# Fitting a helical minibinder to GemA, swap by swap

How do you cover an oily patch that has charges all around it? This site on the GemA protein from Paenibacillaceae mixes nonpolar side chains with acidic and basic ones, so a binder has to displace water without leaving polar groups stranded. Our candidate is a 69-residue minibinder that meets the site with two helices.

All structures and binding outcomes here are computed, not measured.

Target sequence: MRTDTSNKTPPQLLKKIWALAKEVGMDEDSVRAITQRMTGQDRLSALSKAEACLIIDAINVYAGKAKSRPRSRISKGQHWKIKQLEKELGWADDPAHLRNFIRKYYKVDHIDWLTPKRASDLIESLKNVLARQQNKHG

Starting binder: PPTIEELEEELYILMIFIMIFLRLARELSPESRRRIRQNLRRQMRELMRQFREARRREAENGGAGAANQ

Predicted complex (target, then binder):
């Protein structure tokens, strides 16, 4: 039993959003953050057809704004270091914590959208937060 | 609490999202348009409240230096 030629089913539109996100290098958390910020909820399956188009446009605008950076510019070492600092800060249980920090201070919704320079700045900021956290009861 | 500069960065991002919404608003159903507009308006109100609080803190901390009430 097979009927997959839908003209506006959410699954087809969701596939399009995920394919676009993969092409521009956005992970699932980044797509959900954009959706939450724009529509007030992060469940992509709840989007109407028009809302999905709105999210596609938002993704394209974000990708265009990052065009001046090379696609692979945050290094794997920087990515790993940020994840290690997140763990040391005790934020690993709450993935939104780092995302909210980055959105608030660095104007992006995910670490993969940072330039290497801004990623270095983030690493230093997290080190400073960690040092203060450890010295509060030291 | 966020600084004025941090709030300005949040405002910039929110303005981009508002422009995207306005460009595509007529493609949205009336219900979706109202919900998304309301969501963006709520974010703007909260941001403006935080902006006022941040300005008050900086004035109190002597950021102005000359005025003391």
């Amino acid at each position: 039993m097979r009927t997959d030629t839908s003209n506006k089913t959410p699954p087809q539109l969701l596939k399009k959003i995920w394919a676009l996100a993969k092409e521009v290098g956005m992970d699932e958390d980044s797509v959900r953050a954009i959706t939450q910020r724009m529509t007030g909820q992060d469940r992509l399956s709840a989007l109407s057809k028009a809302e999905a188009c709105l999210i596609i446009d938002a993704i394209n605008v974000y990708a265009g704004k990052a065009k001046s950076r090379p696609r692979s510019r945050i290094s794997k070492g920087q990515h790993w270091k940020i994840k290690q600092l997140e763990k040391e800060l005790g934020w690993a249980d709450d993935p939104a914590h780092l995302r909210n920090f980055i959105r608030k201070y660095y104007k992006v919704d995910h670490i993969d959208w940072l330039t290497p320079k801004r990623a270095s700045d983030l690493i230093e900021s997290l080190k400073n937060v960690l040092a203060r956290q450890q010295n509060k009861h030291g | 609490p966020p600084t004025i500069e941090e709030l300005e960065e949040e405002l910039y991002i929110l303005m981009i999202f508002i422009m995207i919404f306005l460009r595509l608003a007529r493609e949205l159903s009336p219900e979706s348009r109202r919900r998304i507009r309301q969501n963006l308006r709520r974010q703007m109100r909260e941001l403006m409240r935080q902006f006022r609080e941040a300005r008050r803190r900086e004035a109190e901390n002597g950021g102005a230096g000359a005025a003391n009430q």

Each round makes one or two swaps in the incumbent, the best binder so far.

## Round 1: p.Arg35Tyr

Problem: Binder Arg35, in helix 2, forms a salt bridge with target Glu51. What is the expected effect of tyrosine here?

Solution: It is expected to diminish binding, and the starting design stays. The variant has no reliable modelled pose, but a neutral ring cannot replace arginine's charge, which may explain the loss.

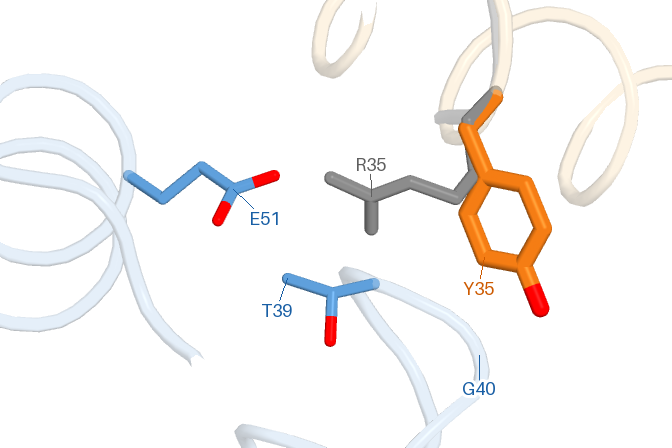
The p.Arg35Tyr variant is laid onto the earlier pose, with the old side chain gray, the new one orange, and target Thr39, Gly40 and Glu51 blue. Dashes in these pictures mark polar contacts in a single prediction; the text counts only contacts that most of the models share.

## Round 2: p.Phe17Ala

Problem: Binder Phe17, in helix 1, rests against target Arg37 and Met38. Could alanine boost binding?

Solution: No, predicted binding falls, and the swap is dropped. The variant's placement is uncertain, though a methyl group presumably covers too little of the surface under the ring.

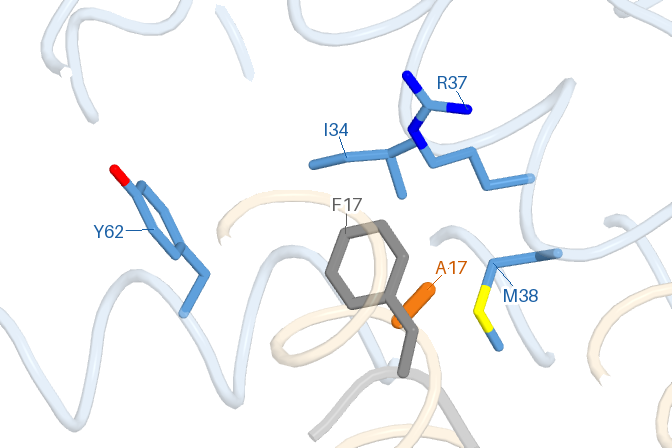
The p.Phe17Ala swap is shown with target Ile34, Arg37, Met38 and Tyr62.

## Round 3: p.Ile13Val and p.Gln50Asp

Problem: Binder Ile13, in helix 1, grazes target Arg37 and Tyr62, while binder Gln50, in helix 2, has no regular partner. How do valine and aspartate, respectively, affect recognition?

Solution: Predicted recognition improves greatly, and both swaps carry forward. Val13 packs against target Lys65, Asp50 forms a salt bridge with target Lys107, and binder Glu9 gains one with Lys65. Better charge pairing and a closer fit may both contribute, but neither swap is tested alone.

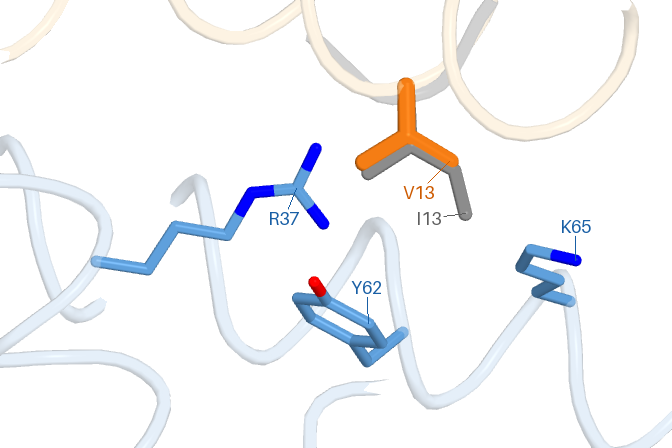
The p.Ile13Val swap appears beside target Arg37, Tyr62 and Lys65, with the old binder laid onto the new pose.

## Round 4: p.Glu6Asp and p.Gln43Val

Problem: Binder Glu6, in helix 1, pairs with target Arg118. Binder Gln43, in helix 2, hydrogen-bonds to the backbone and side chain of target Arg37. Are aspartate at 6 and valine at 43 worth it?

Solution: Probably not, as binding is predicted to fall sharply. Asp6 touches Arg118 without the salt bridge, and Val43 only brushes Arg37. Target Thr39 gains contact with binder Asn39 but loses its backbone hydrogen bond to binder Arg35. Shorter reach or the missing amide could be responsible.

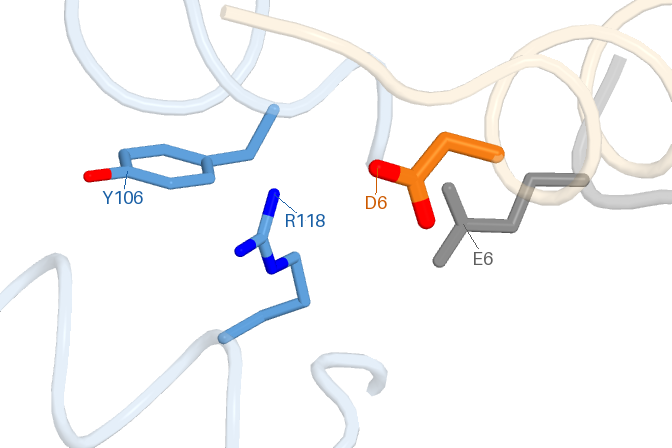
The p.Glu6Asp swap is shown with target Tyr106 and Arg118.

## Round 5: p.Glu10Gly and p.Leu24Phe

Problem: In binder helix 1, Glu10 forms a salt bridge with target Arg37 and touches target Lys107, while Leu24 lies against target Cys53 and Leu54. With glycine at 10 and phenylalanine at 24, is binding up, down or flat?

Solution: About flat in the prediction, so the incumbent stays. Gly10 keeps only faint contact, Phe24 adds target Asp57 to leucine's partners, and binder Leu7 reaches Lys107. New packing may offset the lost bridge.

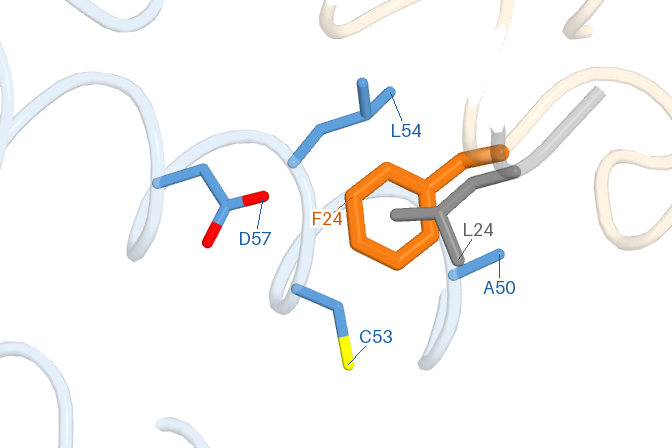
The p.Leu24Phe swap is shown with target Ala50, Cys53, Leu54 and Asp57.

## Round 6: p.Tyr12Glu

Problem: Binder Tyr12, in helix 1, makes no lasting target contact. What should we expect from glutamate?

Solution: Binding is expected to diminish greatly. Glu12 forms a salt bridge with target Lys65, but binder Glu9 and Val13 lose that lysine, and binder Pro1 loses its backbone hydrogen bond to target Arg118. The new pairing seems to disrupt a better arrangement.

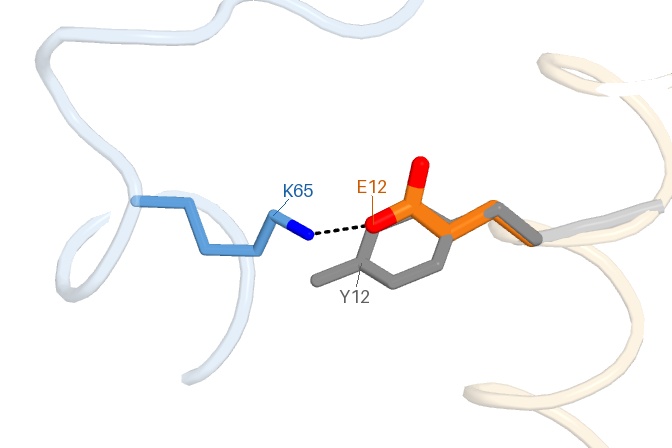
The p.Tyr12Glu swap appears beside target Lys65, with the old binder laid onto the new pose.

## Round 7: p.Ile20Glu

Problem: Binder Ile20, in helix 1, nestles against target Met38, Leu54 and Asp57. Could glutamate strengthen binding?

Solution: No, predicted binding is far weaker, and no dependable pose emerges. A carboxylate probably fits poorly between nonpolar side chains and another acid.

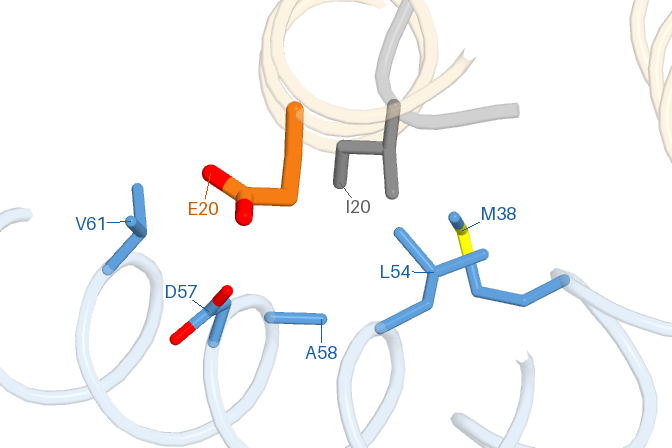
The p.Ile20Glu swap is shown with target Met38, Leu54 and Asp57.

## Round 8: p.Glu9Lys

Problem: Binder Glu9, in helix 1, forms salt bridges with target Lys65 and Arg69. What does lysine do to recognition?

Solution: Modelled recognition suffers badly. Lys9 finds no stable partner, binder Val13 leaves Lys65, and binder Ile20 and Asn39 lose contacts with target Met38. Repulsion between positive charges plausibly loosens the wider interface.

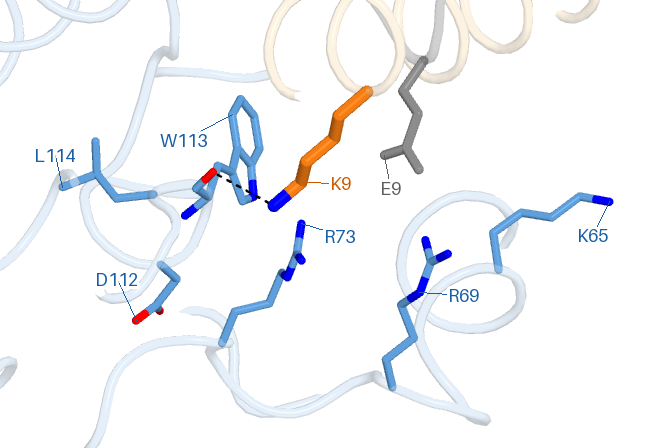
The p.Glu9Lys swap is shown with target residues including Lys65, Arg69 and Arg73.

## Round 9: p.Ile20Trp and p.Asn39Lys

Problem: Binder Ile20 contacts target Met38, Leu54 and Asp57. Binder Asn39, in helix 2, touches target Gly40 and hydrogen-bonds to the target backbone at Arg37 and Met38. Are tryptophan at 20 and lysine at 39 worthwhile?

Solution: Probably not, since a steep fall in binding is predicted, with no trustworthy pose. Tryptophan may be too bulky, and lysine cannot reproduce an amide's hydrogen bonding, but their effects cannot be separated.

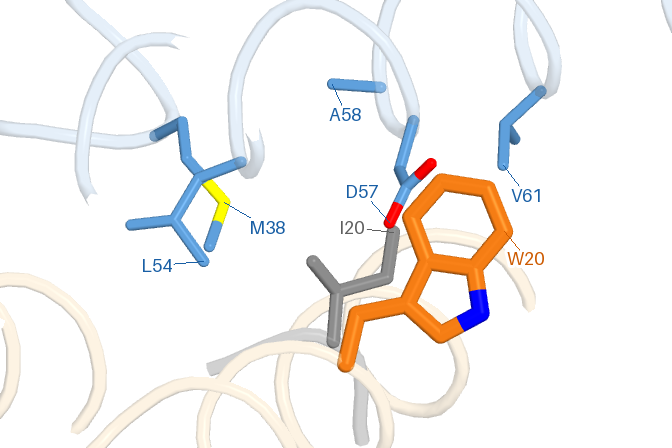
The p.Ile20Trp swap appears beside target Met38, Leu54 and Asp57, with the variant laid onto the earlier pose.

## Round 10: p.Thr3Trp

Problem: Thr3, in the binder's opening loop, skims target Arg118. Does tryptophan send binding up, down or leave it flat?

Solution: Far down, by prediction. Trp3 finds no lasting contact, and the binder shifts. Its Tyr12 gains a hydrogen bond to target Lys65, but its Glu9 loses the bridge there, and its Pro1 and Glu6 lose their bonds to Arg118. The large ring may unseat this end of the binder.

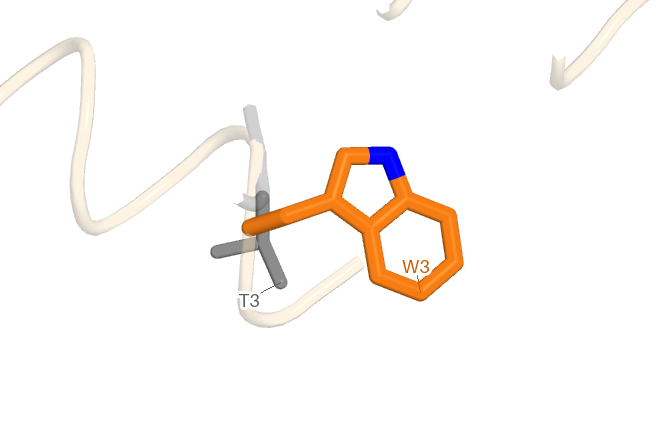
The p.Thr3Trp swap is shown with the old binder laid onto the new pose and no target residue near enough to draw.

## Round 11: p.Glu10Asp

Problem: Binder Glu10 pairs with target Arg37 and leans on target Lys107. What is the expected effect of the shorter aspartate?

Solution: Weaker binding is expected. Asp10 keeps the Arg37 bridge, but the pose moves, costing binder Pro1 and Glu6 their bonds to target Arg118, and binder Glu9 its bridge to target Lys65. Since glycine is tolerated alongside p.Leu24Phe, the trouble may lie in holding the bridge with a shorter arm.

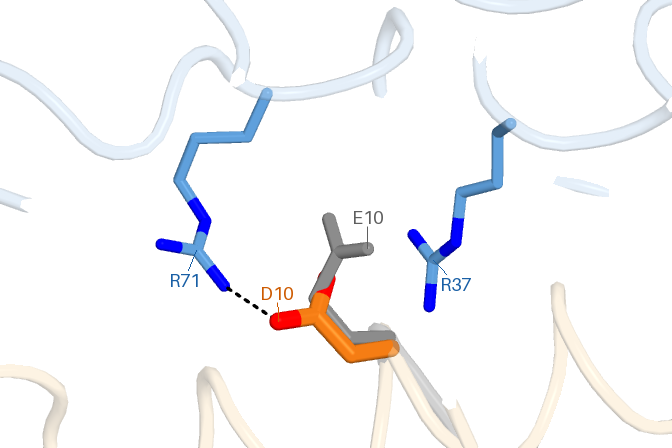
The p.Glu10Asp swap appears beside target Arg37 and Arg71, with the old binder laid onto the new pose.

## Round 12: p.Ile16Ala

Problem: Binder Ile16, in helix 1, sits against target Val61. Could alanine boost binding?

Solution: Yes, predicted binding improves, and this variant becomes the incumbent. Ala16 still touches Val61, although binder Glu9 loses its bridge to target Lys65 and binder Glu10 nears the like-charged target Asp109. These contacts do not explain the gain, though a smaller side chain might ease crowding.

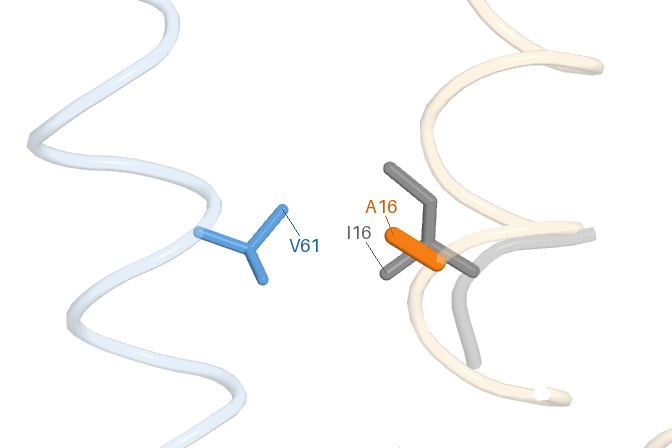
The p.Ile16Ala swap is shown with target Val61.

## Round 13: p.Phe17Ser

Problem: Binder Phe17 now lies against target Arg37, Met38, Ala58, Val61 and Tyr62. How does serine affect recognition?

Solution: Predicted recognition suffers greatly. Ser17 retains only Met38, and the binder shifts. Its Tyr12 and Glu46 meet target Lys65 and Thr115, respectively, while its Pro1, Pro2 and Glu6 lose contacts. As with alanine, a small side chain probably leaves this largely nonpolar patch underfilled.

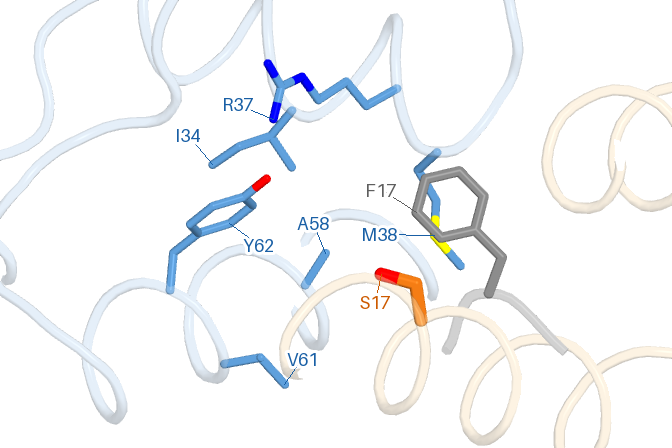
The p.Phe17Ser swap is shown with target Arg37, Met38, Ala58, Val61 and Tyr62.

## Round 14: p.Glu6Ile and p.Leu40Gly

Problem: Binder Glu6 bridges to target Arg118, and binder Leu40, in helix 2, lightly touches target Arg37 and Met38. Are isoleucine at 6 and glycine at 40 worth it?

Solution: Probably not, as predicted binding drops steeply. Ile6 rests on target Tyr106, Lys107 and Arg118, and binder Glu9 takes over the Arg118 bridge, but binder Pro1 and Asn39 lose hydrogen bonds. Removing the acid may hurt, or glycine may destabilize helix 2.

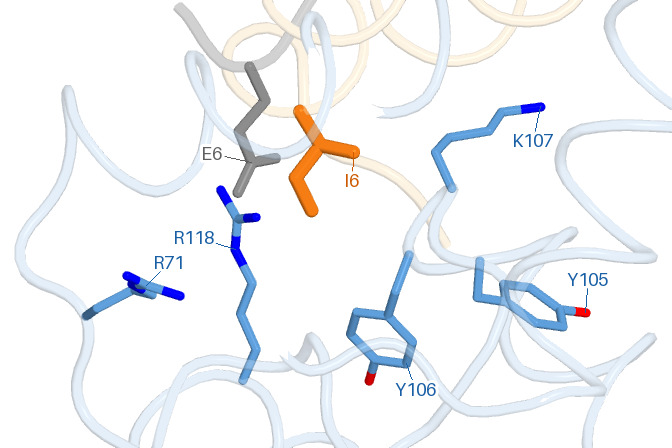
The p.Glu6Ile swap is shown with target Tyr106, Lys107 and Arg118.

## Round 15: p.Ile20Glu

Problem: With Ala16 in the binder, its Ile20 still meets target Met38, Leu54 and Asp57. Up, down or flat for glutamate in this background?

Solution: Far down, in the computed ranking. Glu20 keeps only Asp57, putting negative charges side by side, while binder Tyr12 picks up target Lys65. Repulsion and lost nonpolar packing are the likely costs.

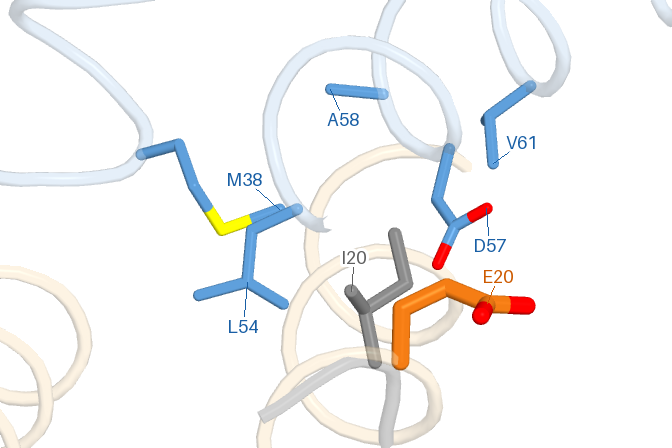
The p.Ile20Glu swap is shown with target Met38, Leu54, Asp57, Ala58 and Val61.

## Round 16: p.Ile20Val and p.Arg35Asn

Problem: Binder Ile20 covers target Met38, Leu54 and Asp57, while binder Arg35 bonds to target Glu51 and the backbone of target Thr39. What should we expect from valine at 20 and asparagine at 35?

Solution: Binding is expected to diminish, so the incumbent stays. Val20 misses Met38, Asn35 has no consistent partner, and binder Leu28 and Asn39 shed contacts. Both replacements may be too short, though neither can be blamed alone.

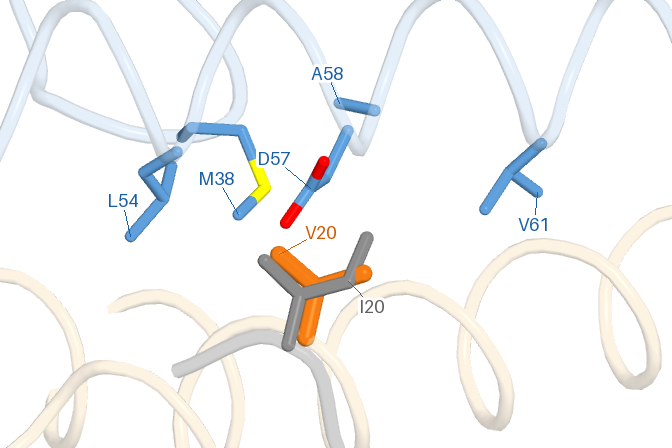
The p.Ile20Val swap is shown with target Met38, Leu54 and Asp57.

## What GemA wants from a binder

The best design in the series carries p.Ile13Val, p.Ile16Ala and p.Gln50Asp, and its predicted binding is far better than the starting design's.

Final binder: PPTIEELEEELYVLMAFIMIFLRLARELSPESRRRIRQNLRRQMRELMRDFREARRREAENGGAGAANQ

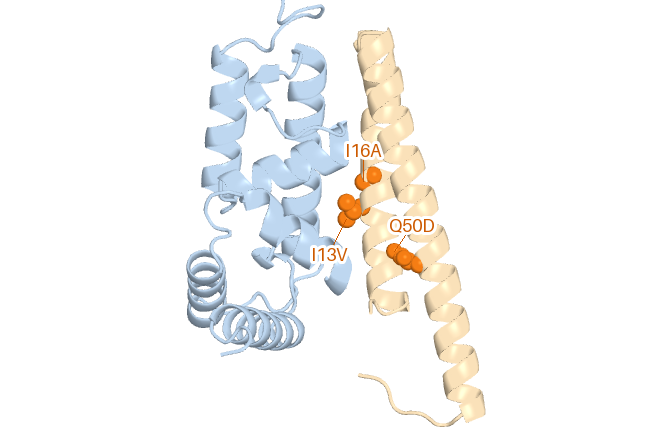
The final complex shows the target in pale blue and the binder in pale orange, with side chains that differ from the start as orange spheres.

The predictions favor a nonpolar center on binder helix 1, with aromatic Phe17 and aliphatic Ile20 covering the patch around target Met38. Smaller side chains suit its edge: alanine at binder position 16 and, tested only together with Asp50, valine at 13.

Around that center, they favor complementary charges. Binder Glu6, Glu9 and Asp50 face target Arg118, Arg69 and Lys107, respectively, and binder Arg35 reaches target Glu51. The amides of binder Asn39 and Gln43 bond to the target backbone, though the evidence for keeping them comes from paired swaps.

They disfavor a small residue at binder position 17, an acid at 12 or 20, lysine at 9, aspartate at 10 and a bulky ring at 3. Judge any added contact by what it displaces, because even a new salt bridge can accompany much weaker predicted binding.